Engineer: The target is ribonuclease VapC22, and the binder is a nanobody.

Target sequence: MQNINNGLVLDTHVLLWSLLQPEELSEQIKHKINLAQENSQLFLSSISLWEIAILNFKKRINIYKPIKDFLNSITNINGLSIKDISPEIAAESISLMDDFHGAPADRIIVATVKCLGATLLTRDQKILNWAKLGHIKSISI

Starting nanobody: QLQLVESGGGLVQAGGSMRLSCAASRNFGLILMGWHRQAPGKQRELVAKIIVESTLYADSVKGRFTISRDNTKNTVYLQMNSLKVEDTAVYYCAAGRGLLSWDYWGQGTQVTVSS

Predicted structure:
């Protein structure tokens, strides 16, 4: 079983699947998320809140309430910490090596993972491939 | 500890309506509440849930069932309209403090839909 020493960061889609489509997550992944949350080691970058707003605006997800209320609800989830974009995270996001090809939001999420020393949960194969070069720990969902 | 007490089950004719209620003895950190059901000889399945004020429904009940929550009474409701015989099952209230785990379960209430 993979050890989550400094916690888990959810990428934006993993959070959304946890809330809206948990069947997309294996039982092993659900267990990891629940354990991290119980230990207050479950994290989300604040940039993910913006990504959710964009996905809702583009009709890629169906939120049946005002988006601000939905986002506020996420920030109130017990055991989930929202990490703001600190100067360290912002600087790290532009220093990513080995041809990182992610969008700006992906850079912020990955930098957050790196600065926390945490493990990223994602299905993004480009991020997973980059992480395997030793840059961050990651788990494919 | 936290207890979930269900009410509102019983016998109803097809096409009818029924409202289930589930009261939590405490509103201590519950971010996930919902209803599951188990028909005879079948596995228990999710019917509807509220998590962080977002709702999710099983496909078989979308448009007919509505889940709602009254935080002042620590109660979750399931409004079931246009009931079908295949909705016959024991309905269980469930709740949790995490995103993905059902930590507390009610005793179940029988819903029987006759044709």
């Amino acid at each position: 079983m993979q050890n989550i020493n400094n916690g888990l960061v959810l990428d934006t889609h993993v959070l959304l699947w946890s809330l809206l489509q948990p069947e997309e997550l294996s039982e092993q992944i659900k267990h990891k998320i629940n354990l991290a949350q119980e230990n207050s080691q479950l994290f989300l970058s604040s940039i993910s809140l913006w990504e959710i707003a964009i996905l809702n605006f583009k009709k890629r997800i169906n939120i049946y309430k005002p988006i601000k209320d939905f986002l506020n609800s996420i920030t109130n989830i017990n055991g989930l910490s929202i990490k703001d974009i600190s100067p360290e995270i912002a600087a790290e996001s532009i220093s990513l090596m080995d041809d990182f090809h992610g969008a700006p939001a992906d850079r912020i999420i990955v930098a957050t993972v790196k600065c926390l020393g945490a493990t990223l949960l994602t299905r993004d194969q480009k991020i997973l491939n980059w992480a395997k070069l030793g840059h961050i720990k990651s788990i494919s969902i | 500890q936290l207890q979930l007490v269900e009410s509102g089950g019983g016998l109803v004719q097809a096409g009818g309506s029924m409202r289930l209620s589930c009261a939590a003895s405490r509103n201590f950190g519950l971010i996930l509440m919902g209803w599951h059901r188990q028909a005879p000889g079948k596995q228990r399945e999710l019917v509807a849930k509220i998590i962080v004020e977002s709702t999710l429904y099983a496909d078989s009940v979308k448009g007919r069932f509505t889940i709602s929550r009254d935080n002042t009474k620590n109660t979750v409701y399931l409004q079931m309209n246009s009931l079908k015989v295949e909705d016959t099952a024991v309905y269980y209230c469930a709740a949790g403090r995490g995103l993905l785990s059902w930590d507390y379960w009610g005793q179940g209430t029988q819903v029987t839909v006759s044709s």

What is the site like?

Analyst: It is mostly helical, with adjoining loops, and mixes hydrophobic and polar side chains. Every structure, and every gain, loss or neutral effect, is a computational estimate rather than a measurement. Numbering is sequential along each chain, without an antibody scheme. Each candidate is compared with the parent sequence, the best design so far.

Engineer: Would the nanobody bind better or worse after Leu99 to Ser in CDR3?

Analyst: Worse, by prediction, so Leu99 stays. The mutation swaps a hydrophobic side chain for a small polar one, but neither version can be placed reliably on the target, so contacts offer no explanation.

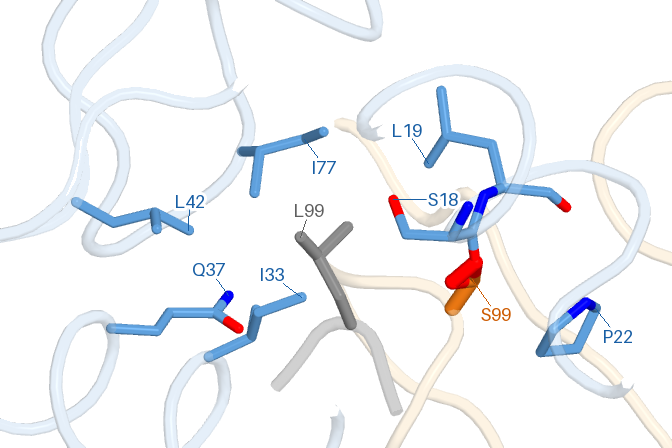
Leu99 to Ser, with the old side chain gray, the new one orange and target residues, including Gln37 and Ile77, blue. Only one of the repeated predictions is pictured each time, with dashes for its possible hydrogen bonds; the text follows the consensus of the predictions, so the two can differ.

Engineer: Predict how Ser54 to Leu in CDR2 affects complex formation.

Analyst: Complex formation is predicted to be favoured. The nanobody gains a credible position, with Leu54 against target Phe70. An aromatic ring plausibly suits leucine's hydrocarbon better than serine's hydroxyl. This becomes the parent sequence.

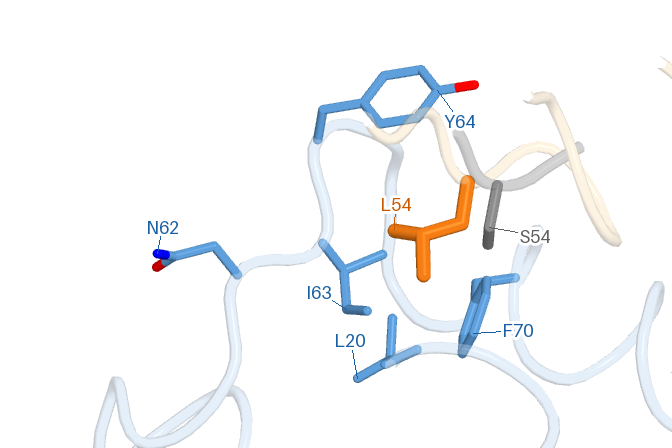
Ser54 to Leu, with target Leu20, Tyr64 and Phe70.

Engineer: Does Leu100 to Phe in CDR3 improve binding, or is it a liability?

Analyst: Neither; it's predicted to be neutral. Leucine already lies against target Ser18, Pro22, Leu25, Lys30 and Ile33. The larger ring also reaches Asn34, without evident benefit, so Leu100 stays.

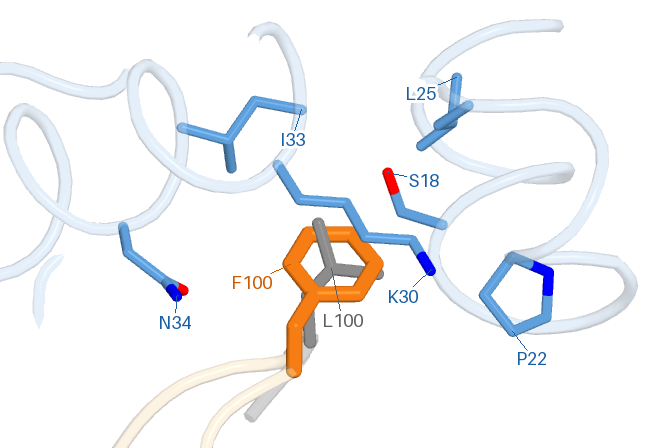
Leu100 to Phe, with target Pro22, Leu25, Ile33 and Asn34.

Engineer: Characterise the effect of Gly98 to Leu in CDR3.

Analyst: Strongly favourable: predicted binding improves greatly. Glycine only grazes target Gln37, whereas leucine rests on Asn34, Gln37 and Glu38. Even polar residues offer carbon surface to cover, which may explain the gain. The binder's Leu54 also picks up target Lys65. Leu98 joins the parent sequence.

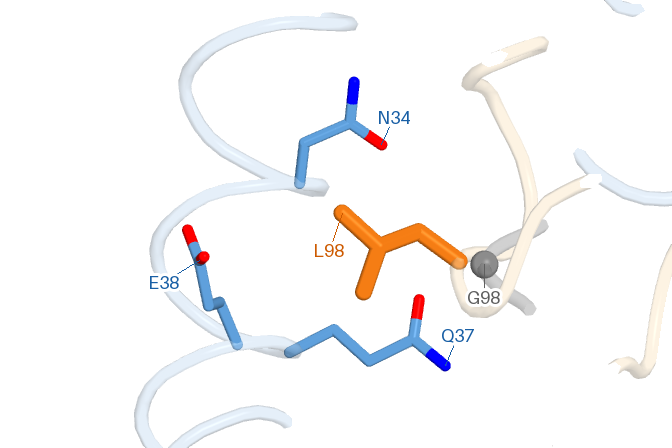
Gly98 to Leu, with target Asn34, Gln37 and Glu38.

Engineer: Would binding be better or worse with Ile31 to Gln in CDR1, Leu99 to Val and Leu100 to Tyr?

Analyst: Far worse, in the prediction, despite new hydrogen bonds. Gln31 bonds to the backbone of target Asn78, and Tyr100 to Ser18 and, through its own backbone, Asn34. However, position 100 loses target Leu25, position 99 loses Ile77, and the binder's Lys49 loses its bond to the target's Leu19 backbone. The polar gains may not repay the lost packing, though no single mutation can be blamed.

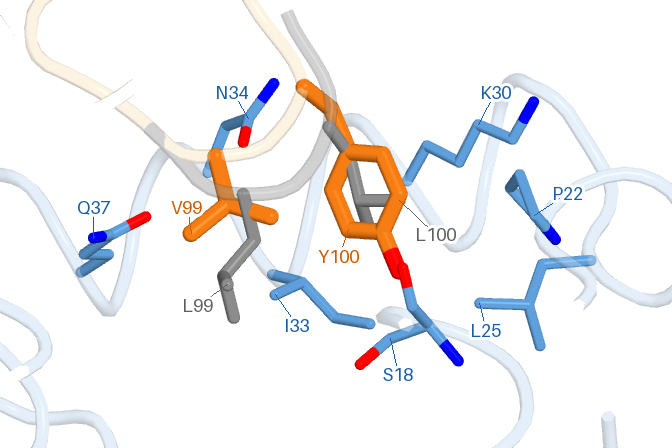
Leu100 to Tyr and Leu99 to Val, with target Ser18, Leu25 and Gln37.

Engineer: Predict the outcome of Leu54 to Phe, Leu98 to Met and Leu100 to Ile together.

Analyst: Complex formation is predicted to be strongly disfavoured. The parent's leucines sit at target Phe70, Gln37 and Ile33 respectively, but this candidate has no dependable placement. All the replacements are hydrophobic, which suggests that shape matters too.

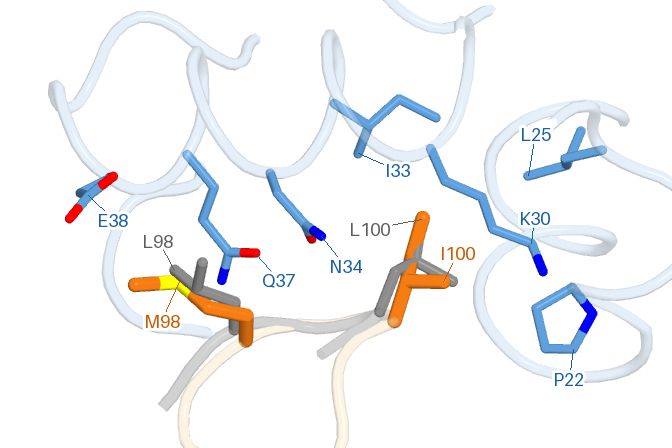
Leu100 to Ile and Leu98 to Met, with target Leu25, Ile33 and Gln37.

Engineer: Do Leu54 to Thr, Leu98 to Ile and Leu100 to Arg improve binding, or are they a liability?

Analyst: They're a major predicted liability. The same leucine contacts give way to an uncertain arrangement. Putting charged arginine near target Leu25 and Ile33 could be costly, but its effect cannot be separated from the others.

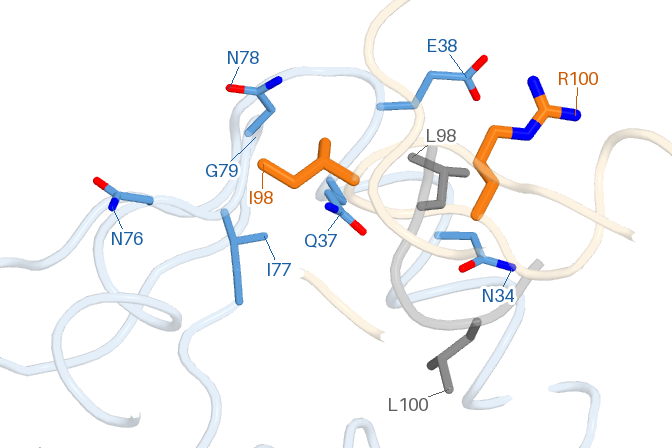
Leu98 to Ile and Leu100 to Arg, overlaid on the parent's pose, with target Asn34, Gln37 and Ile77.

Engineer: Characterise the effect of Leu54 to Gly alone.

Analyst: Very unfavourable: modelled binding suffers badly. Leucine covers target Lys65 and Phe70, while glycine scarcely reaches Phe70. The binder's Leu100 gains a backbone hydrogen bond to target Asn34, but that apparently cannot make up for the missing side chain.

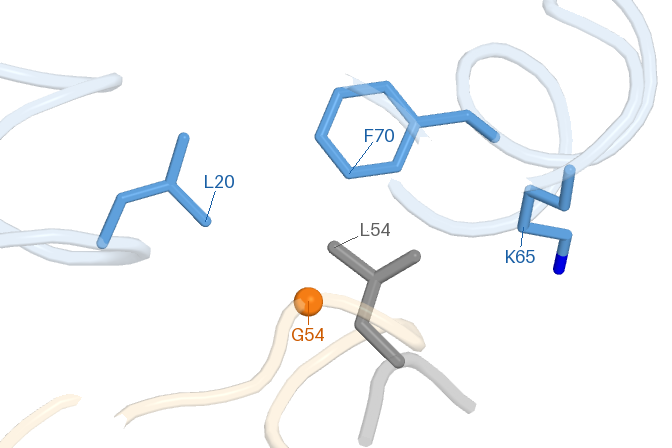
Leu54 to Gly, with target Leu20, Lys65 and Phe70.

Engineer: Would it bind better or worse after Ile51 to Leu in CDR2?

Analyst: Worse, as computed. Both isomers contact target Leu19, but the binder's Leu54 loses target Lys65. Moving the side chain's branch may shift the loop in this parent sequence. Ile51 stays.

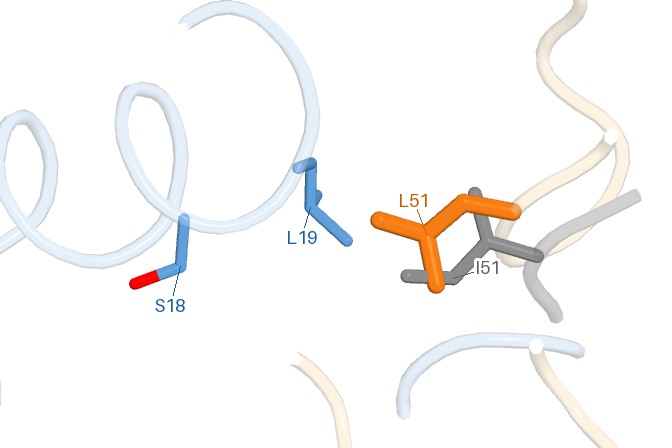
Ile51 to Leu, with target Ser18 and Leu19.

Engineer: What do you predict for Leu54 to Val and Leu56 to His in CDR2, with Leu100 to Phe?

Analyst: Complex formation is predicted to be favoured, and all three enter the parent sequence. Val54 gives up target Lys65 for a hydrophobic cluster of Leu19, Leu20 and Phe70. His56 keeps leucine's contact with target Leu20, adds Pro22 and hydrogen-bonds to the Leu19 backbone, which the binder's Lys49 releases. Phe100 adds target Pro22 and Asn34, with a backbone hydrogen bond to the latter.

Nearby, the binder's Ile51, Val52 and Glu53 gain target Pro22, Leu19 and Ser73 respectively. Since Phe100 alone looks neutral in an earlier parent, a closer CDR2 fit is a plausible cause, though the mutations may act together.

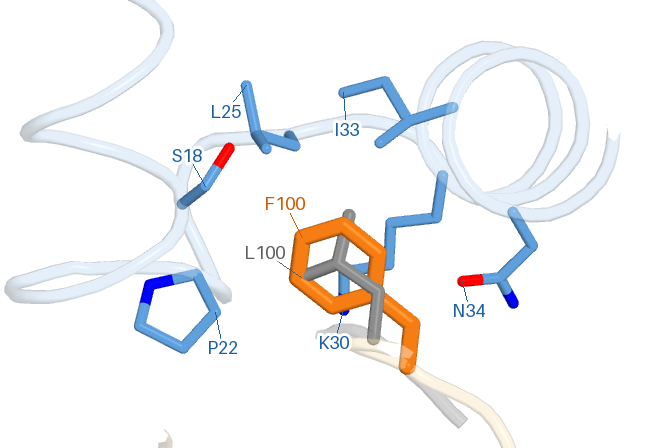
Leu100 to Phe, with target Ser18, Pro22, Lys30 and Asn34.

Engineer: Are Glu53 to Gly, His56 to Asn and, in CDR3, Arg97 to Glu an improvement or a liability?

Analyst: A liability, by prediction. Gly53 loses glutamate's salt bridge to target Lys65 and its contact with Ser73. The shorter Asn56 only skims target Leu19, Leu20 and Pro22, without histidine's hydrogen bond. Position 97 keeps its backbone bond to target Gln37, so the CDR2 losses seem the likelier cause.

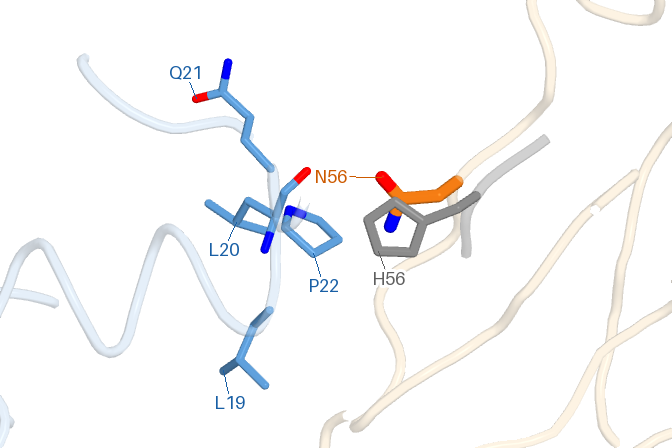
His56 to Asn, with target Leu19, Leu20 and Pro22.

Engineer: Characterise Ile51 to Leu in the current parent sequence.

Analyst: Neutral: predicted binding is essentially unaltered. Position 51 keeps target Leu19 and loses Pro22, while the binder's Ile31 gains target Ile77. The cost of this swap seems to depend on its surroundings. Ile51 is retained.

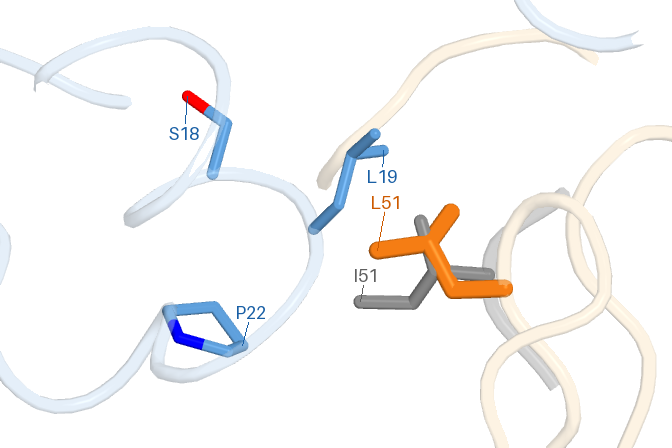
Ile51 to Leu, with target Ser18, Leu19 and Pro22.

Engineer: Would binding be better or worse after Arg97 to Glu alone?

Analyst: Neither; it is expected to be similar, and Arg97 stays. The backbone bond to target Gln37 fades to a light touch, and the binder's Glu53 slips off target Ser73. Tolerating a charge reversal suggests that this side chain contributes little, and points again to CDR2 in the earlier triple mutation.

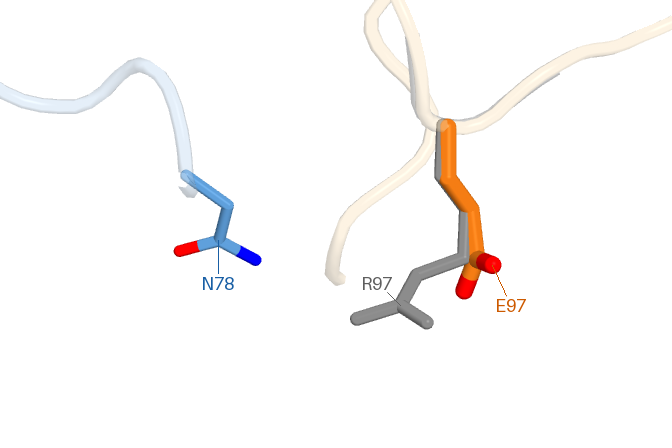
Arg97 to Glu, with target Asn78.

Engineer: Predict the outcome of Ile31 to Thr, with Lys49 to Leu and Val54 to Tyr in CDR2.

Analyst: Complex formation is predicted to be heavily disfavoured. Positions 31 and 49 have little target contact before or after. Tyr54 keeps target Leu20 and Phe70 but loses Leu19, the binder's Val52 and Glu53 leave target Ser73, and Arg97's backbone bond moves from target Gln37 to Asn78. The bulky ring may displace the interface, although it is not tested alone.

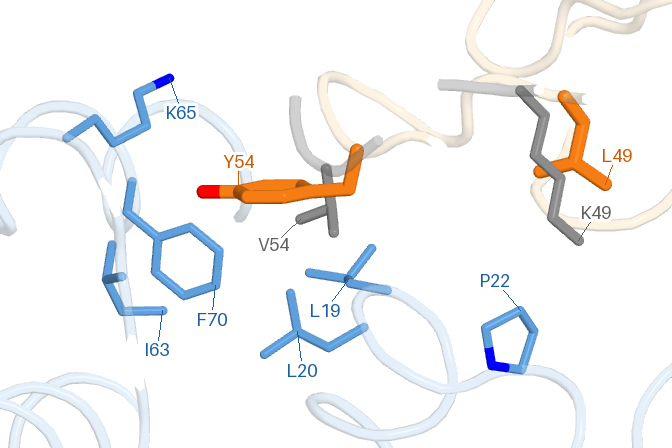
Val54 to Tyr and Lys49 to Leu, with target Leu19, Leu20, Pro22 and Phe70.

Engineer: Do Glu53 to Ser, Leu98 to Arg and Phe100 to Glu help, or are they a liability?

Analyst: They're computed to be a severe liability, and no trustworthy arrangement emerges. They remove target Lys65's salt-bridge partner and put charges where the parent has hydrophobic packing around target Ile33 and Gln37. Any of these could contribute.

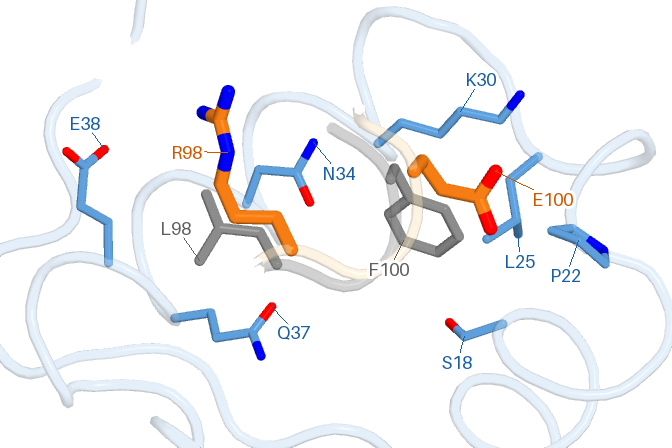
Phe100 to Glu and Leu98 to Arg, with target Leu25, Lys30, Gln37 and Glu38.

Engineer: Characterise the combination of Ile51 to Val, Val54 to Ser and His56 to Leu.

Analyst: Unfavourable: predicted binding suffers. Val51 loses target Pro22, Ser54 merely brushes Leu19, Leu20 and Phe70, and Leu56 keeps only Pro22, its side chain unable to hydrogen-bond. Together they probably loosen CDR2's fit.

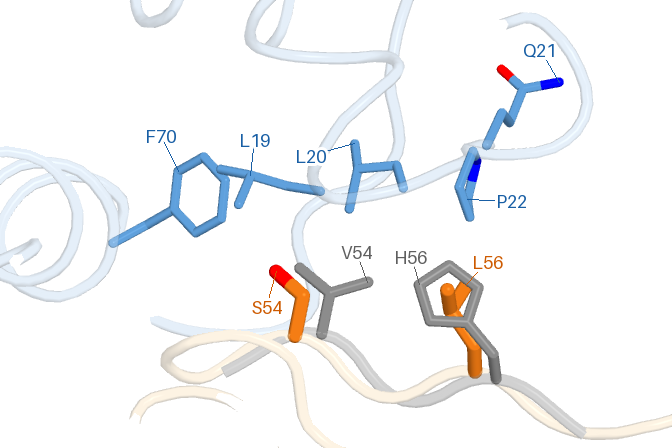
His56 to Leu and Val54 to Ser, with target Leu19, Leu20, Pro22 and Phe70.

Engineer: Would it bind better or worse with Ile51 to Val, His56 to Leu and Leu98 to Ser?

Analyst: Far worse, as modelled. Position 51 again loses target Pro22, and position 56 its bond to Leu19. Ser98 hardly meets target Asn34 and Gln37 and misses Glu38. That fits the earlier contrast between glycine and leucine there, although the CDR2 mutations may share the cost.

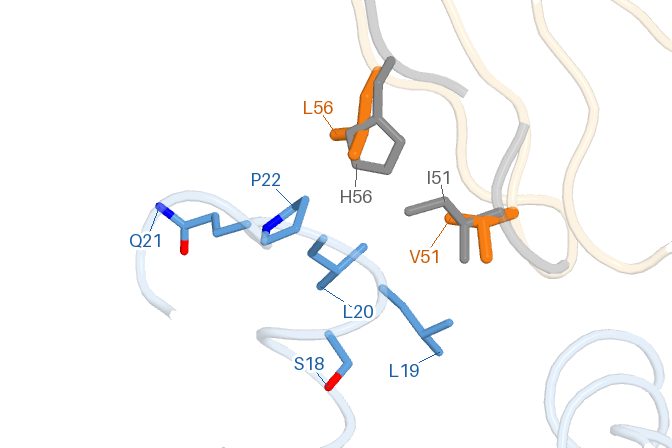
His56 to Leu and Ile51 to Val, with target Leu19, Leu20 and Pro22.

Engineer: Which design is best overall?

Analyst: The one carrying Ser54 to Val, Leu56 to His, Gly98 to Leu and Leu100 to Phe. It is predicted to bind far better than the start, with a confidently modelled interface.

Final sequence: QLQLVESGGGLVQAGGSMRLSCAASRNFGLILMGWHRQAPGKQRELVAKIIVEVTHYADSVKGRFTISRDNTKNTVYLQMNSLKVEDTAVYYCAAGRLLFSWDYWGQGTQVTVSS

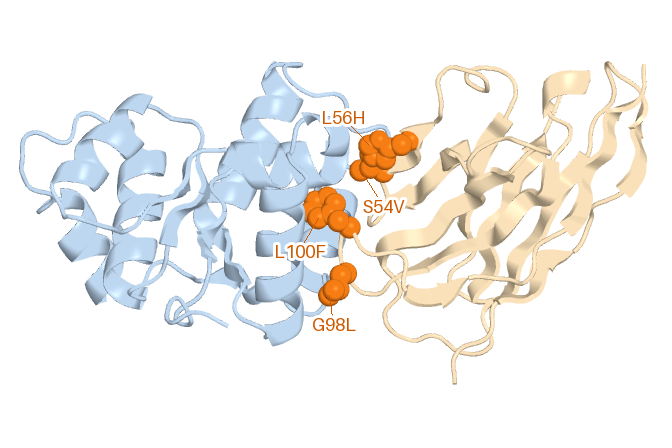
The whole final complex, with the target pale blue, the binder pale orange and side chains that differ from the start as orange spheres.

Engineer: What does this target want from a binder?

Analyst: The predictions favour hydrophobic packing from both CDR2 and CDR3. The clearest evidence is for leucine at 98, against target Asn34, Gln37 and Glu38, and an aliphatic residue at 54, leucine or valine, against Phe70. Position 100 takes leucine or phenylalanine beside target Leu25 and Ile33, and isoleucine is the safer choice at 51, against Leu19. Combined mutations also support His56 bonding to the target's Leu19 backbone and Glu53 pairing with its Lys65. Binder positions 97 and 99 meet target Gln37 through their backbones, and 97 tolerates either charge.

The predictions disfavour glycine or serine at 54 and 98. With less certainty, because those mutations come in groups, they also argue against aromatic rings at 54, charges at 98 or 100, and trading hydrophobic contact for extra hydrogen bonds.